# Antibody Fv variants against a DUF2795 domain-containing protein

This site on the DUF2795 domain-containing protein from Geodermatophilaceae mixes acidic and basic side chains with prolines and a tryptophan, spread over helices and loops. An antibody has to cover the nonpolar surfaces while compensating any charged groups it takes out of water.

Target sequence: MTTTRTQVLDHIEAAFGHGPVTSDEMREAALASGADQDVLFLLDALPDRQFTSPREIWPHLPDLPVGG

Starting Fv: VH: QVQLVQSGAEVKKPGASVKVSCKGSGYNFAYNVLHWVRQAPGQRLEWIGEIAPRFDYIKYNQKFKGRVTLTVDISASTAYMELSSLRSEDTAVYYCARERGRTTGPYGLGIWGQGTLVTVSS VL: DVVMTQSPLSLPVTPGEPASISCRSSQSLLVGNGRSSLNWYLQKPGQSPQLLIYGASNRASGVPDRFSGSGSGTDFTLKISRVEAEDVGVYYCMQSLSFPLTFGQGTKVEIK

Folding the sequences together gives this model.
Amino acid sequence: MTTTRTQVLDHIEAAFGHGPVTSDEMREAALASGADQDVLFLLDALPDRQFTSPREIWPHLPDLPVGG
Amino acid sequence: QVQLVQSGAEVKKPGASVKVSCKGSGYNFAYNVLHWVRQAPGQRLEWIGEIAPRFDYIKYNQKFKGRVTLTVDISASTAYMELSSLRSEDTAVYYCARERGRTTGPYGLGIWGQGTLVTVSS
Amino acid sequence: DVVMTQSPLSLPVTPGEPASISCRSSQSLLVGNGRSSLNWYLQKPGQSPQLLIYGASNRASGVPDRFSGSGSGTDFTLKISRVEAEDVGVYYCMQSLSFPLTFGQGTKVEIK
Repeated sequence: MTTTRTQVLDHIEAAFGHGPVTSDEMREAALASGADQDVLFLLDALPDRQFTSPREIWPHLPDLPVGG
Repeated sequence: QVQLVQSGAEVKKPGASVKVSCKGSGYNFAYNVLHWVRQAPGQRLEWIGEIAPRFDYIKYNQKFKGRVTLTVDISASTAYMELSSLRSEDTAVYYCARERGRTTGPYGLGIWGQGTLVTVSS
Repeated sequence: DVVMTQSPLSLPVTPGEPASISCRSSQSLLVGNGRSSLNWYLQKPGQSPQLLIYGASNRASGVPDRFSGSGSGTDFTLKISRVEAEDVGVYYCMQSLSFPLTFGQGTKVEIK
């Protein structure tokens, strides 16, 4: 089971509709979107700070394949 | 043993540029965000910016208004901070620092270089 | 920018006695998971800063248990239960919730 960047994005993109979000807010959005445990664990690894767009998360995560 | 080793002290005239290097060892340089922080004599620590080596991702403190450029050479495990149009108020010790890992280590700037004194004098 | 304000700025102490340092932020530092994005650093004379406390209350690896952090949101405290001679230096709080990352003015702890 290999989590992809597309899977992560599909679960968090909507969280950014109202401005910057924290990793906790992204995790909550992903949970509400039905994300599996692997996506949620990745989001838990993000630093405790605000992010202004989804593209800002990749430096803080392991290298993930693009899509599936 | 994670280490950040910085280049030596520099003396510059106003209007010049300086480029400070920071070599990382003992960890995966490409996958870790590196920060730059400075401290002028008798002043508080001041954040300059951060760079993610592999991801074309940089954030700058807007105070420096395009005078600072952060770059990396991944093959050399080395980050660089260049500050241009130097003024006397840029006299400071410049530090690189790394965030600790996500899953097991403390958050924040857990590993610091030894610092590089940059003196700007006429 | 989030402004960080420390009190006191100078703290002369007698070895063996407790010390307490206050840090306030101009904005809430809550992350939403019960943690606040607030760090404490010690800069000993002639040295680089070292991380003492992260997430307001968690000791970094190797930090003695006489150091403790508390507080949430906008008000934070660092305590040293029994000051030792090696604890002298300047203590900084730092917020890491939003850019730019910002530090307090520092509290200089010295033996009187």

All structures and binding effects here are computed, not measured. Residues are numbered sequentially along each chain.

In the starting model, the second heavy-chain loop, CDR-H2, lies against the target's Trp58 and Pro59, while the light-chain loops meet Thr22 and the stretch from Asp48 to Gln50. Each mutant is compared with the parent sequence, meaning the best design up to that point, and its swaps are kept only where stated.

Mutant 1. Binding under heavy-chain R54K and F55Y with light-chain L97G is predicted to be impaired. In the parent, Arg54 forms a salt bridge with target Asp63, Phe55 rests on target Trp58 and Pro59, and Leu97 lies against target Arg49 and Gln50. The mutant cannot be placed reliably on the target. Glycine removes the leucine's packing surface and may loosen its backbone hydrogen bond to Gln50, though either heavy-chain swap could contribute.

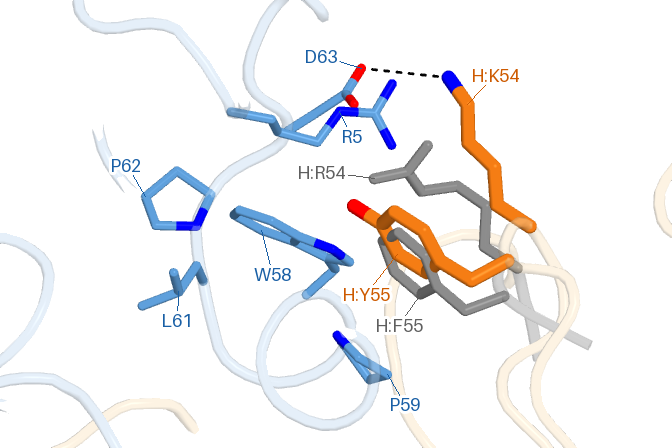
Heavy-chain F55Y and R54K, with old side chains in gray, new ones in orange, and target residues including Arg5, Trp58, Pro59 and Asp63 in blue. The close-ups each come from a single predicted structure, whose polar contacts are dashed; a bond that most other predictions lack is treated as absent in the text.

Mutant 2. Heavy-chain E99L and light-chain G32Y make for an essentially unchanged binder in the prediction. Glu99 only grazes target Arg49 and His60, and its replacement has no consistent contact. Gly32 brushes target Asp24, whereas Tyr32 brushes Glu25 and Gln50. The Fv docks differently, but neither position engages firmly in either arrangement, which may explain the even result.

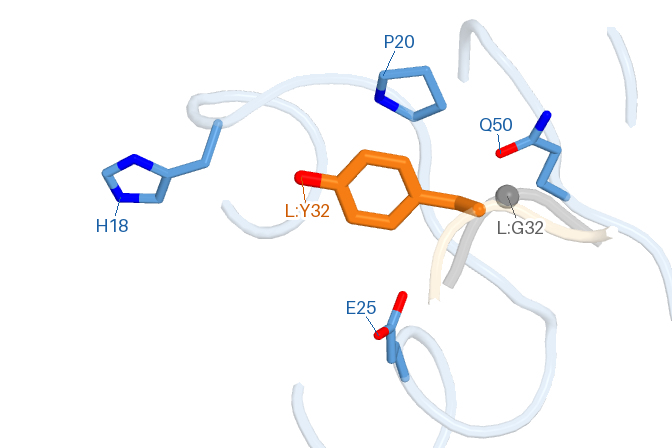
Light-chain G32Y near target Glu25 and Gln50, with the old binder superimposed on the new pose.

Mutant 3. With heavy-chain Y31R and A52L in place, predicted binding falls. Ala52 sits directly on target Pro59, while Tyr31 skims Pro59 and Asp63. Leucine may be too bulky for a space that suits a methyl group, but there is no dependable model of the mutant complex to confirm this.

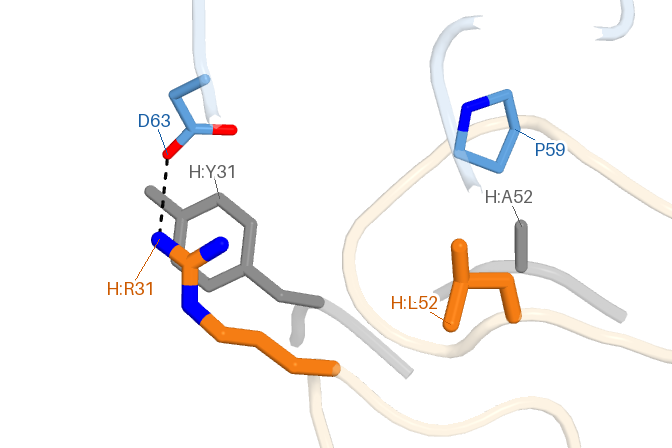
Heavy-chain A52L and Y31R beside target Pro59 and Asp63.

Mutant 4. Modelled binding under light-chain S96Y and L97K is impaired. Ser96 lies at the fringe of target Asp48 and Arg49, and Leu97 presses against Arg49 and Gln50. The new contacts are uncertain. Lysine would bring a positive charge toward Arg49, and tyrosine could crowd the same loop.

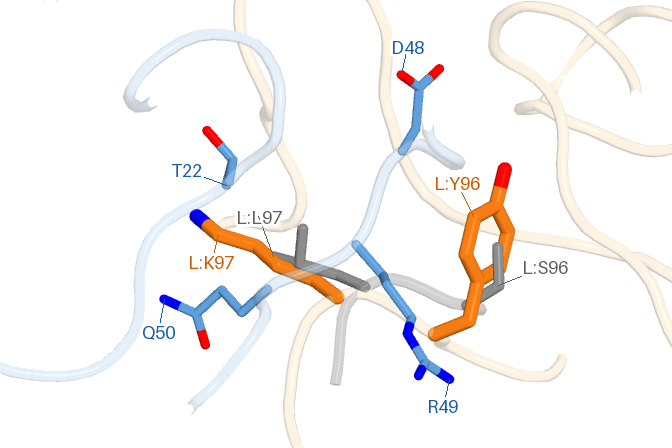
Light-chain L97K and S96Y with target Thr22, Asp48, Arg49 and Gln50.

Mutant 5. Heavy-chain A52D and light-chain S98R are predicted to make for a far worse binder. No convincing complex emerges. Replacing Ala52 would push a carboxylate against the nonpolar ring of target Pro59, a plausible penalty. Ser98 has only a glancing contact with target Gln50, but a long arginine there may also interfere.

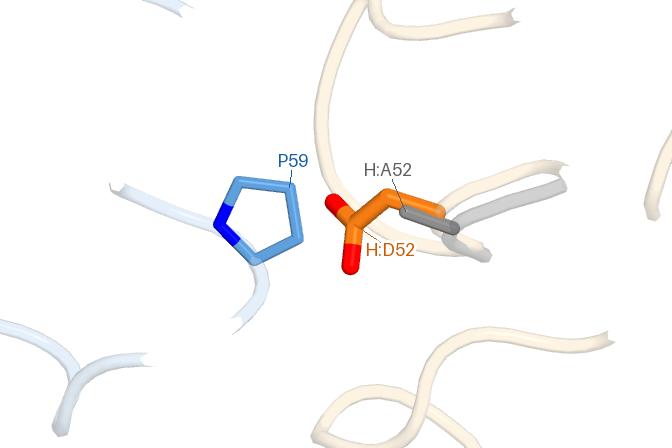
Heavy-chain A52D next to target Pro59.

Mutant 6. With heavy-chain Y57P and light-chain S96V, computed binding drops. Tyr57 covers target Glu56 and Pro59, whereas Ser96 scarcely reaches the target. Proline gives up the aromatic surface and constrains the backbone, making it the likelier cause, although the mutant's placement is unresolved.

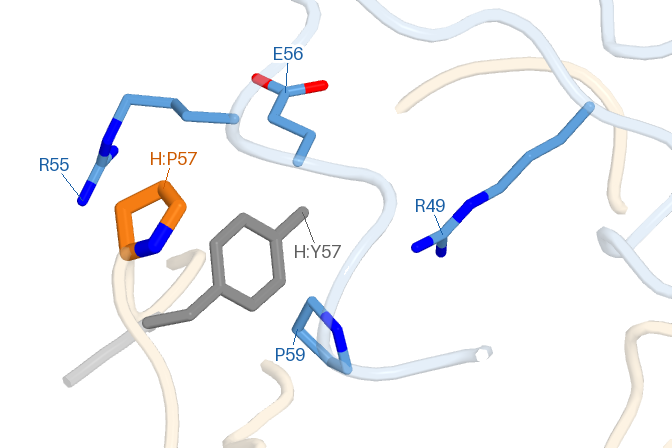
Heavy-chain Y57P overlaid on the parent's pose, near target Arg55, Glu56 and Pro59.

Mutant 7. Binding under heavy-chain R102M and light-chain L97Y is predicted to be severely impaired. In the parent, Arg102 leans on target Ala45, and Leu97 on target Arg49 and Gln50. One swap removes a positive charge near an acidic stretch of the target, and the other adds bulk. Without a trustworthy mutant structure, the contacts do not explain so large a loss.

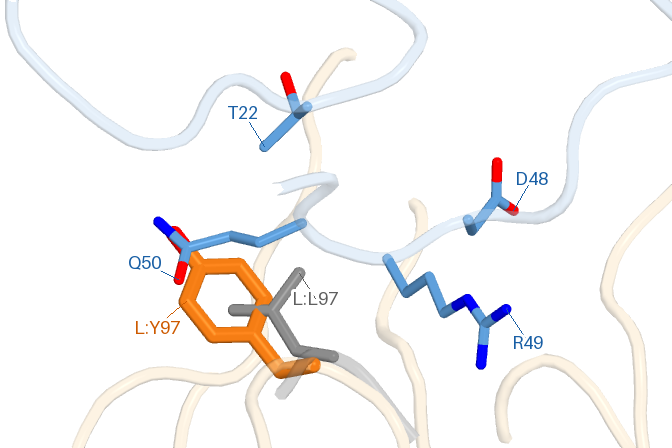
Light-chain L97Y among target Thr22, Asp48, Arg49 and Gln50.

Mutant 8. Heavy-chain F55I with light-chain N33Q and L97Y makes for a binder of about the same predicted strength. Ile55 keeps the phenylalanine's contacts with target Trp58 and Pro59, while Gln33 meets target Asp24 more loosely than asparagine does. Tyr97 retains the backbone hydrogen bond to target Gln50, adds another hydrogen bond to it, and trades packing against Arg49 for Thr22. Elsewhere, heavy-chain Arg54 gains hydrogen bonds to the target backbone, and heavy-chain Thr103 meets target Ala45. Gains and losses may cancel. Because tyrosine is accommodated here, suspicion in mutant 7 shifts toward R102M or that particular pairing.

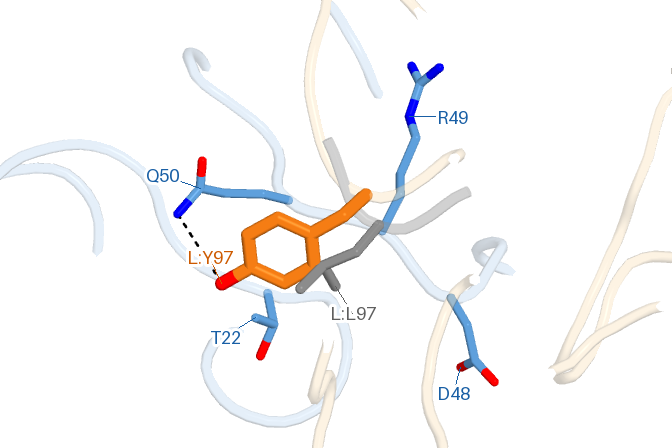
Light-chain L97Y with target Thr22 and the Asp48 to Gln50 stretch.

Mutant 9. With heavy-chain F55E in place, predicted binding rises. Like phenylalanine, glutamate lies against target Trp58 and Pro59, but it also forms a salt bridge with target Arg5. That arginine is close to heavy-chain Arg54, so the new negative charge may ease their repulsion, apparently outweighing its own proximity to target Asp63. Arg54 also gains a hydrogen bond to the backbone of target Leu61, and heavy-chain Val33 settles against Pro59. This mutant becomes the parent sequence.

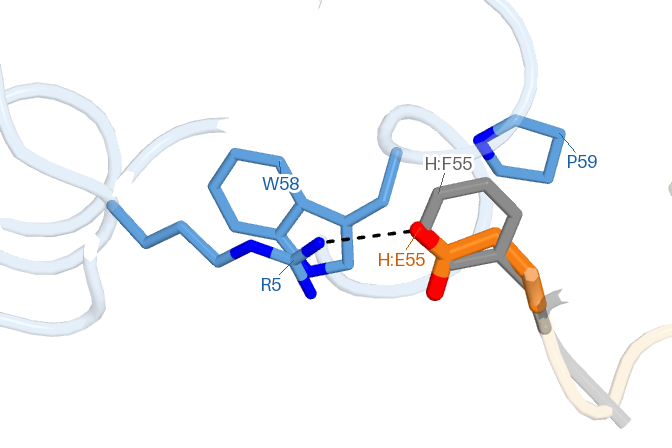
Heavy-chain F55E with target Arg5, Trp58 and Pro59.

Mutant 10. Computed binding under heavy-chain Y31P and R100G with light-chain L101F is improved. Tyr31 rests on target Asp63 in the current parent, whereas Pro31 just reaches target Pro59. Position 100 has no lasting contact before or after, and both leucine and phenylalanine at 101 only graze target Arg49. Heavy-chain Arg54 loses its salt bridge to Asp63, and light-chain Ser37 its packing against target Asp48. These contacts do not account for the gain, which might come from altered loop shape. All three swaps are carried forward.

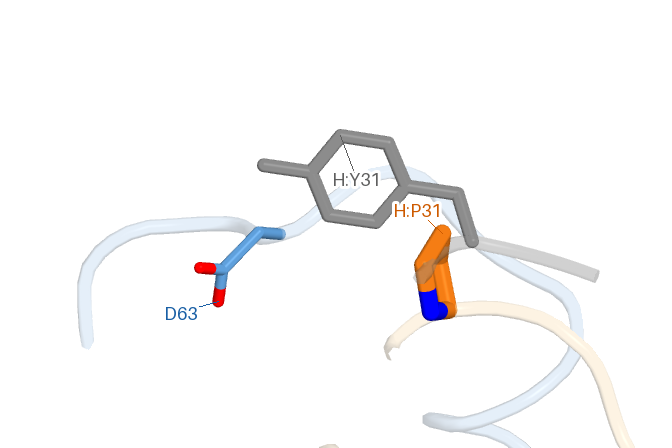
Heavy-chain Y31P near target Asp63.

Mutant 11. Heavy-chain G101T and Y107G make for a better predicted binder. Neither glycine nor threonine at 101 holds a contact with the target. Tyr107 lies across target Leu46, Pro47 and Asp48, while Gly107 merely skirts Pro47 and Arg49. Since direct packing is lost, the benefit may lie in how CDR-H3 settles, and neither swap can be credited alone. Both join the parent sequence.

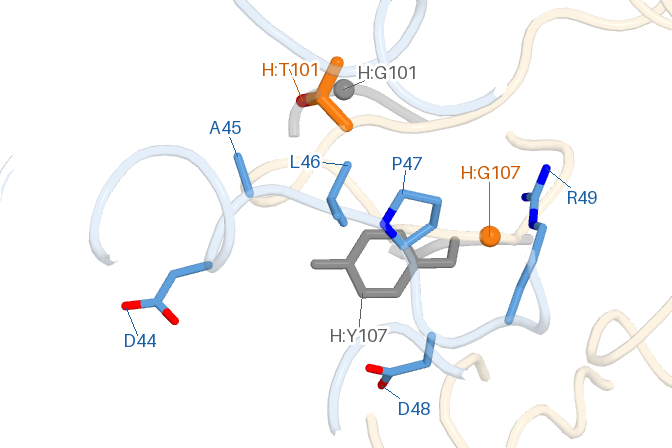
Heavy-chain Y107G and G101T beside the target segment from Asp44 to Arg49.

Mutant 12. With heavy-chain E55D and E99Q and light-chain S98H in place, modelled binding falls. The shorter Asp55 keeps the salt bridge to target Arg5 and the contact with Pro59, but no longer packs against Trp58. Glu99 forms a salt bridge with target Arg49 in this parent, and Gln99 replaces it with hydrogen bonds to Arg49 and His60. Position 98 stays marginal to target Gln50. Either the shorter reach or the lost charge pair could explain the decline.

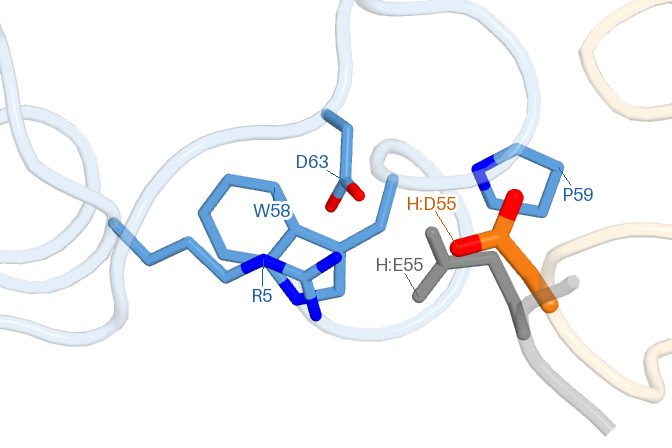
Heavy-chain E55D with target Arg5, Trp58, Pro59 and Asp63.

Mutant 13. Binding under heavy-chain R54Y and light-chain S37T is expected to be greatly impaired. Arg54 donates hydrogen bonds to the backbone of target Trp58 and Leu61, an arrangement that tyrosine is unlikely to reproduce. Ser37 bonds to the backbone of target Asp48, where threonine's extra methyl group may not fit. Both explanations are tentative because the mutant has no well-defined binding mode.

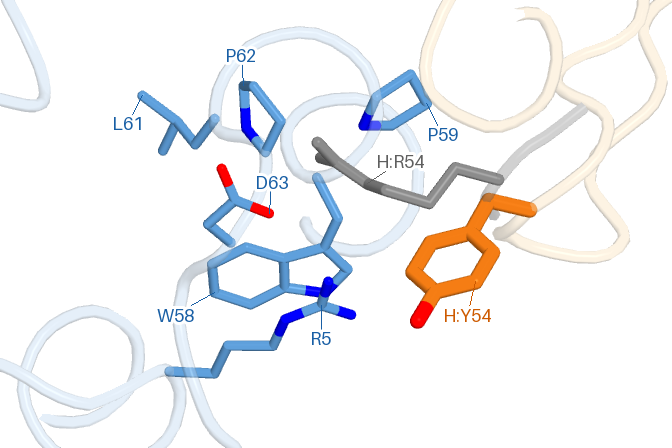
Heavy-chain R54Y near target Arg5, Trp58, Leu61 and Asp63.

Mutant 14. Heavy-chain V33R and D56Q with light-chain V31R make for a much weaker binder in the calculation. Light-chain Val31 nestles against target Thr22 and Asp48, with a backbone hydrogen bond to Thr22. Heavy-chain Val33 lightly touches target Pro59 and His60, and heavy-chain Asp56 has no regular partner on the target. The mutant's contacts cannot be assigned, but long, charged arginines may overfill spaces that suit valine.

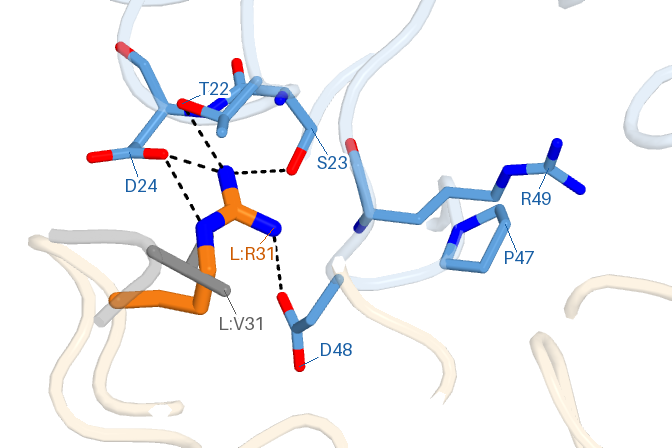
Light-chain V31R with target Thr22, Asp24 and Asp48.

Mutant 15. With light-chain V31Y and R35W in place, predicted binding falls sharply. Val31 fits against target Thr22 and Asp48, and Arg35 forms a salt bridge with that same aspartate. No reliable docking is found for the mutant. Tryptophan cannot supply the charge pair, and the two large rings probably crowd this patch.

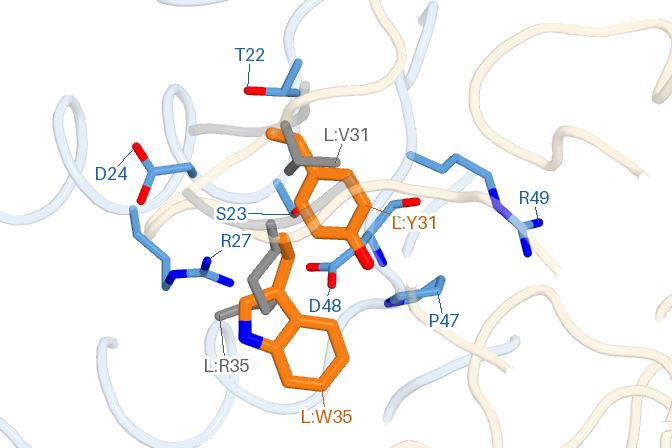
Light-chain V31Y and R35W overlaid on the parent's pose, near target Thr22, Asp24 and Asp48.

The best design overall is mutant 11, which carries heavy-chain Y31P, F55E, R100G, G101T and Y107G with light-chain L101F. Its predicted binding is far better than that of the starting Fv, and its interface is modelled with moderate confidence.

Final Fv: VH: QVQLVQSGAEVKKPGASVKVSCKGSGYNFAPNVLHWVRQAPGQRLEWIGEIAPREDYIKYNQKFKGRVTLTVDISASTAYMELSSLRSEDTAVYYCAREGTRTTGPGGLGIWGQGTLVTVSS VL: DVVMTQSPLSLPVTPGEPASISCRSSQSLLVGNGRSSLNWYLQKPGQSPQLLIYGASNRASGVPDRFSGSGSGTDFTLKISRVEAEDVGVYYCMQSLSFPFTFGQGTKVEIK

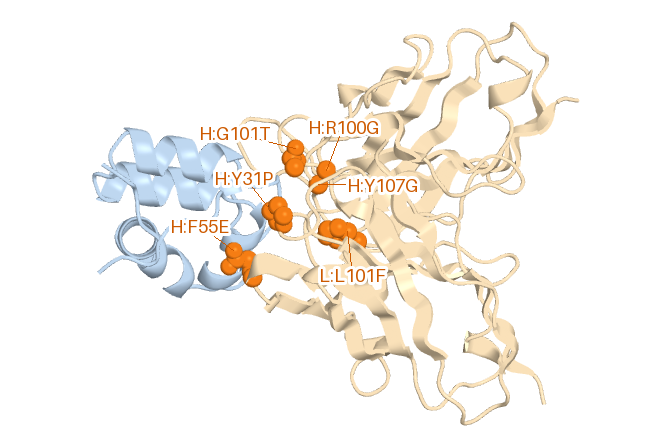
The final complex, with the target in pale blue, the Fv in pale orange, and side chains that differ from the start as orange spheres.

The predictions favor a binder that pairs the target's charges while fitting closely around Pro59 and the Asp48 to Gln50 loop. On the heavy-chain side, this means a small Ala52 and an aromatic Tyr57 against target Pro59, Arg54 bonding to the target backbone, and Lys59 opposite target Glu56. The clearest preference, and the only one isolated by a single swap, is heavy-chain Glu55, which pairs with target Arg5 while still reaching Trp58.

Target Arg49 is met by acidic heavy-chain Glu50 and Glu99 and by nonpolar light-chain Leu97, Phe99 and Phe101. Around target Asp48, the favored light-chain residues are a compact Val31, a positive Arg35 and a small, hydrogen-bonding Ser37. A large side chain at heavy-chain 107 appears unnecessary.

Judging from combined swaps, the predictions discourage bulk or charge at heavy-chain 52, large residues at light-chain 31, glycine or lysine at light-chain 97, proline at heavy-chain 57, and replacement of heavy-chain Arg54 or light-chain Arg35.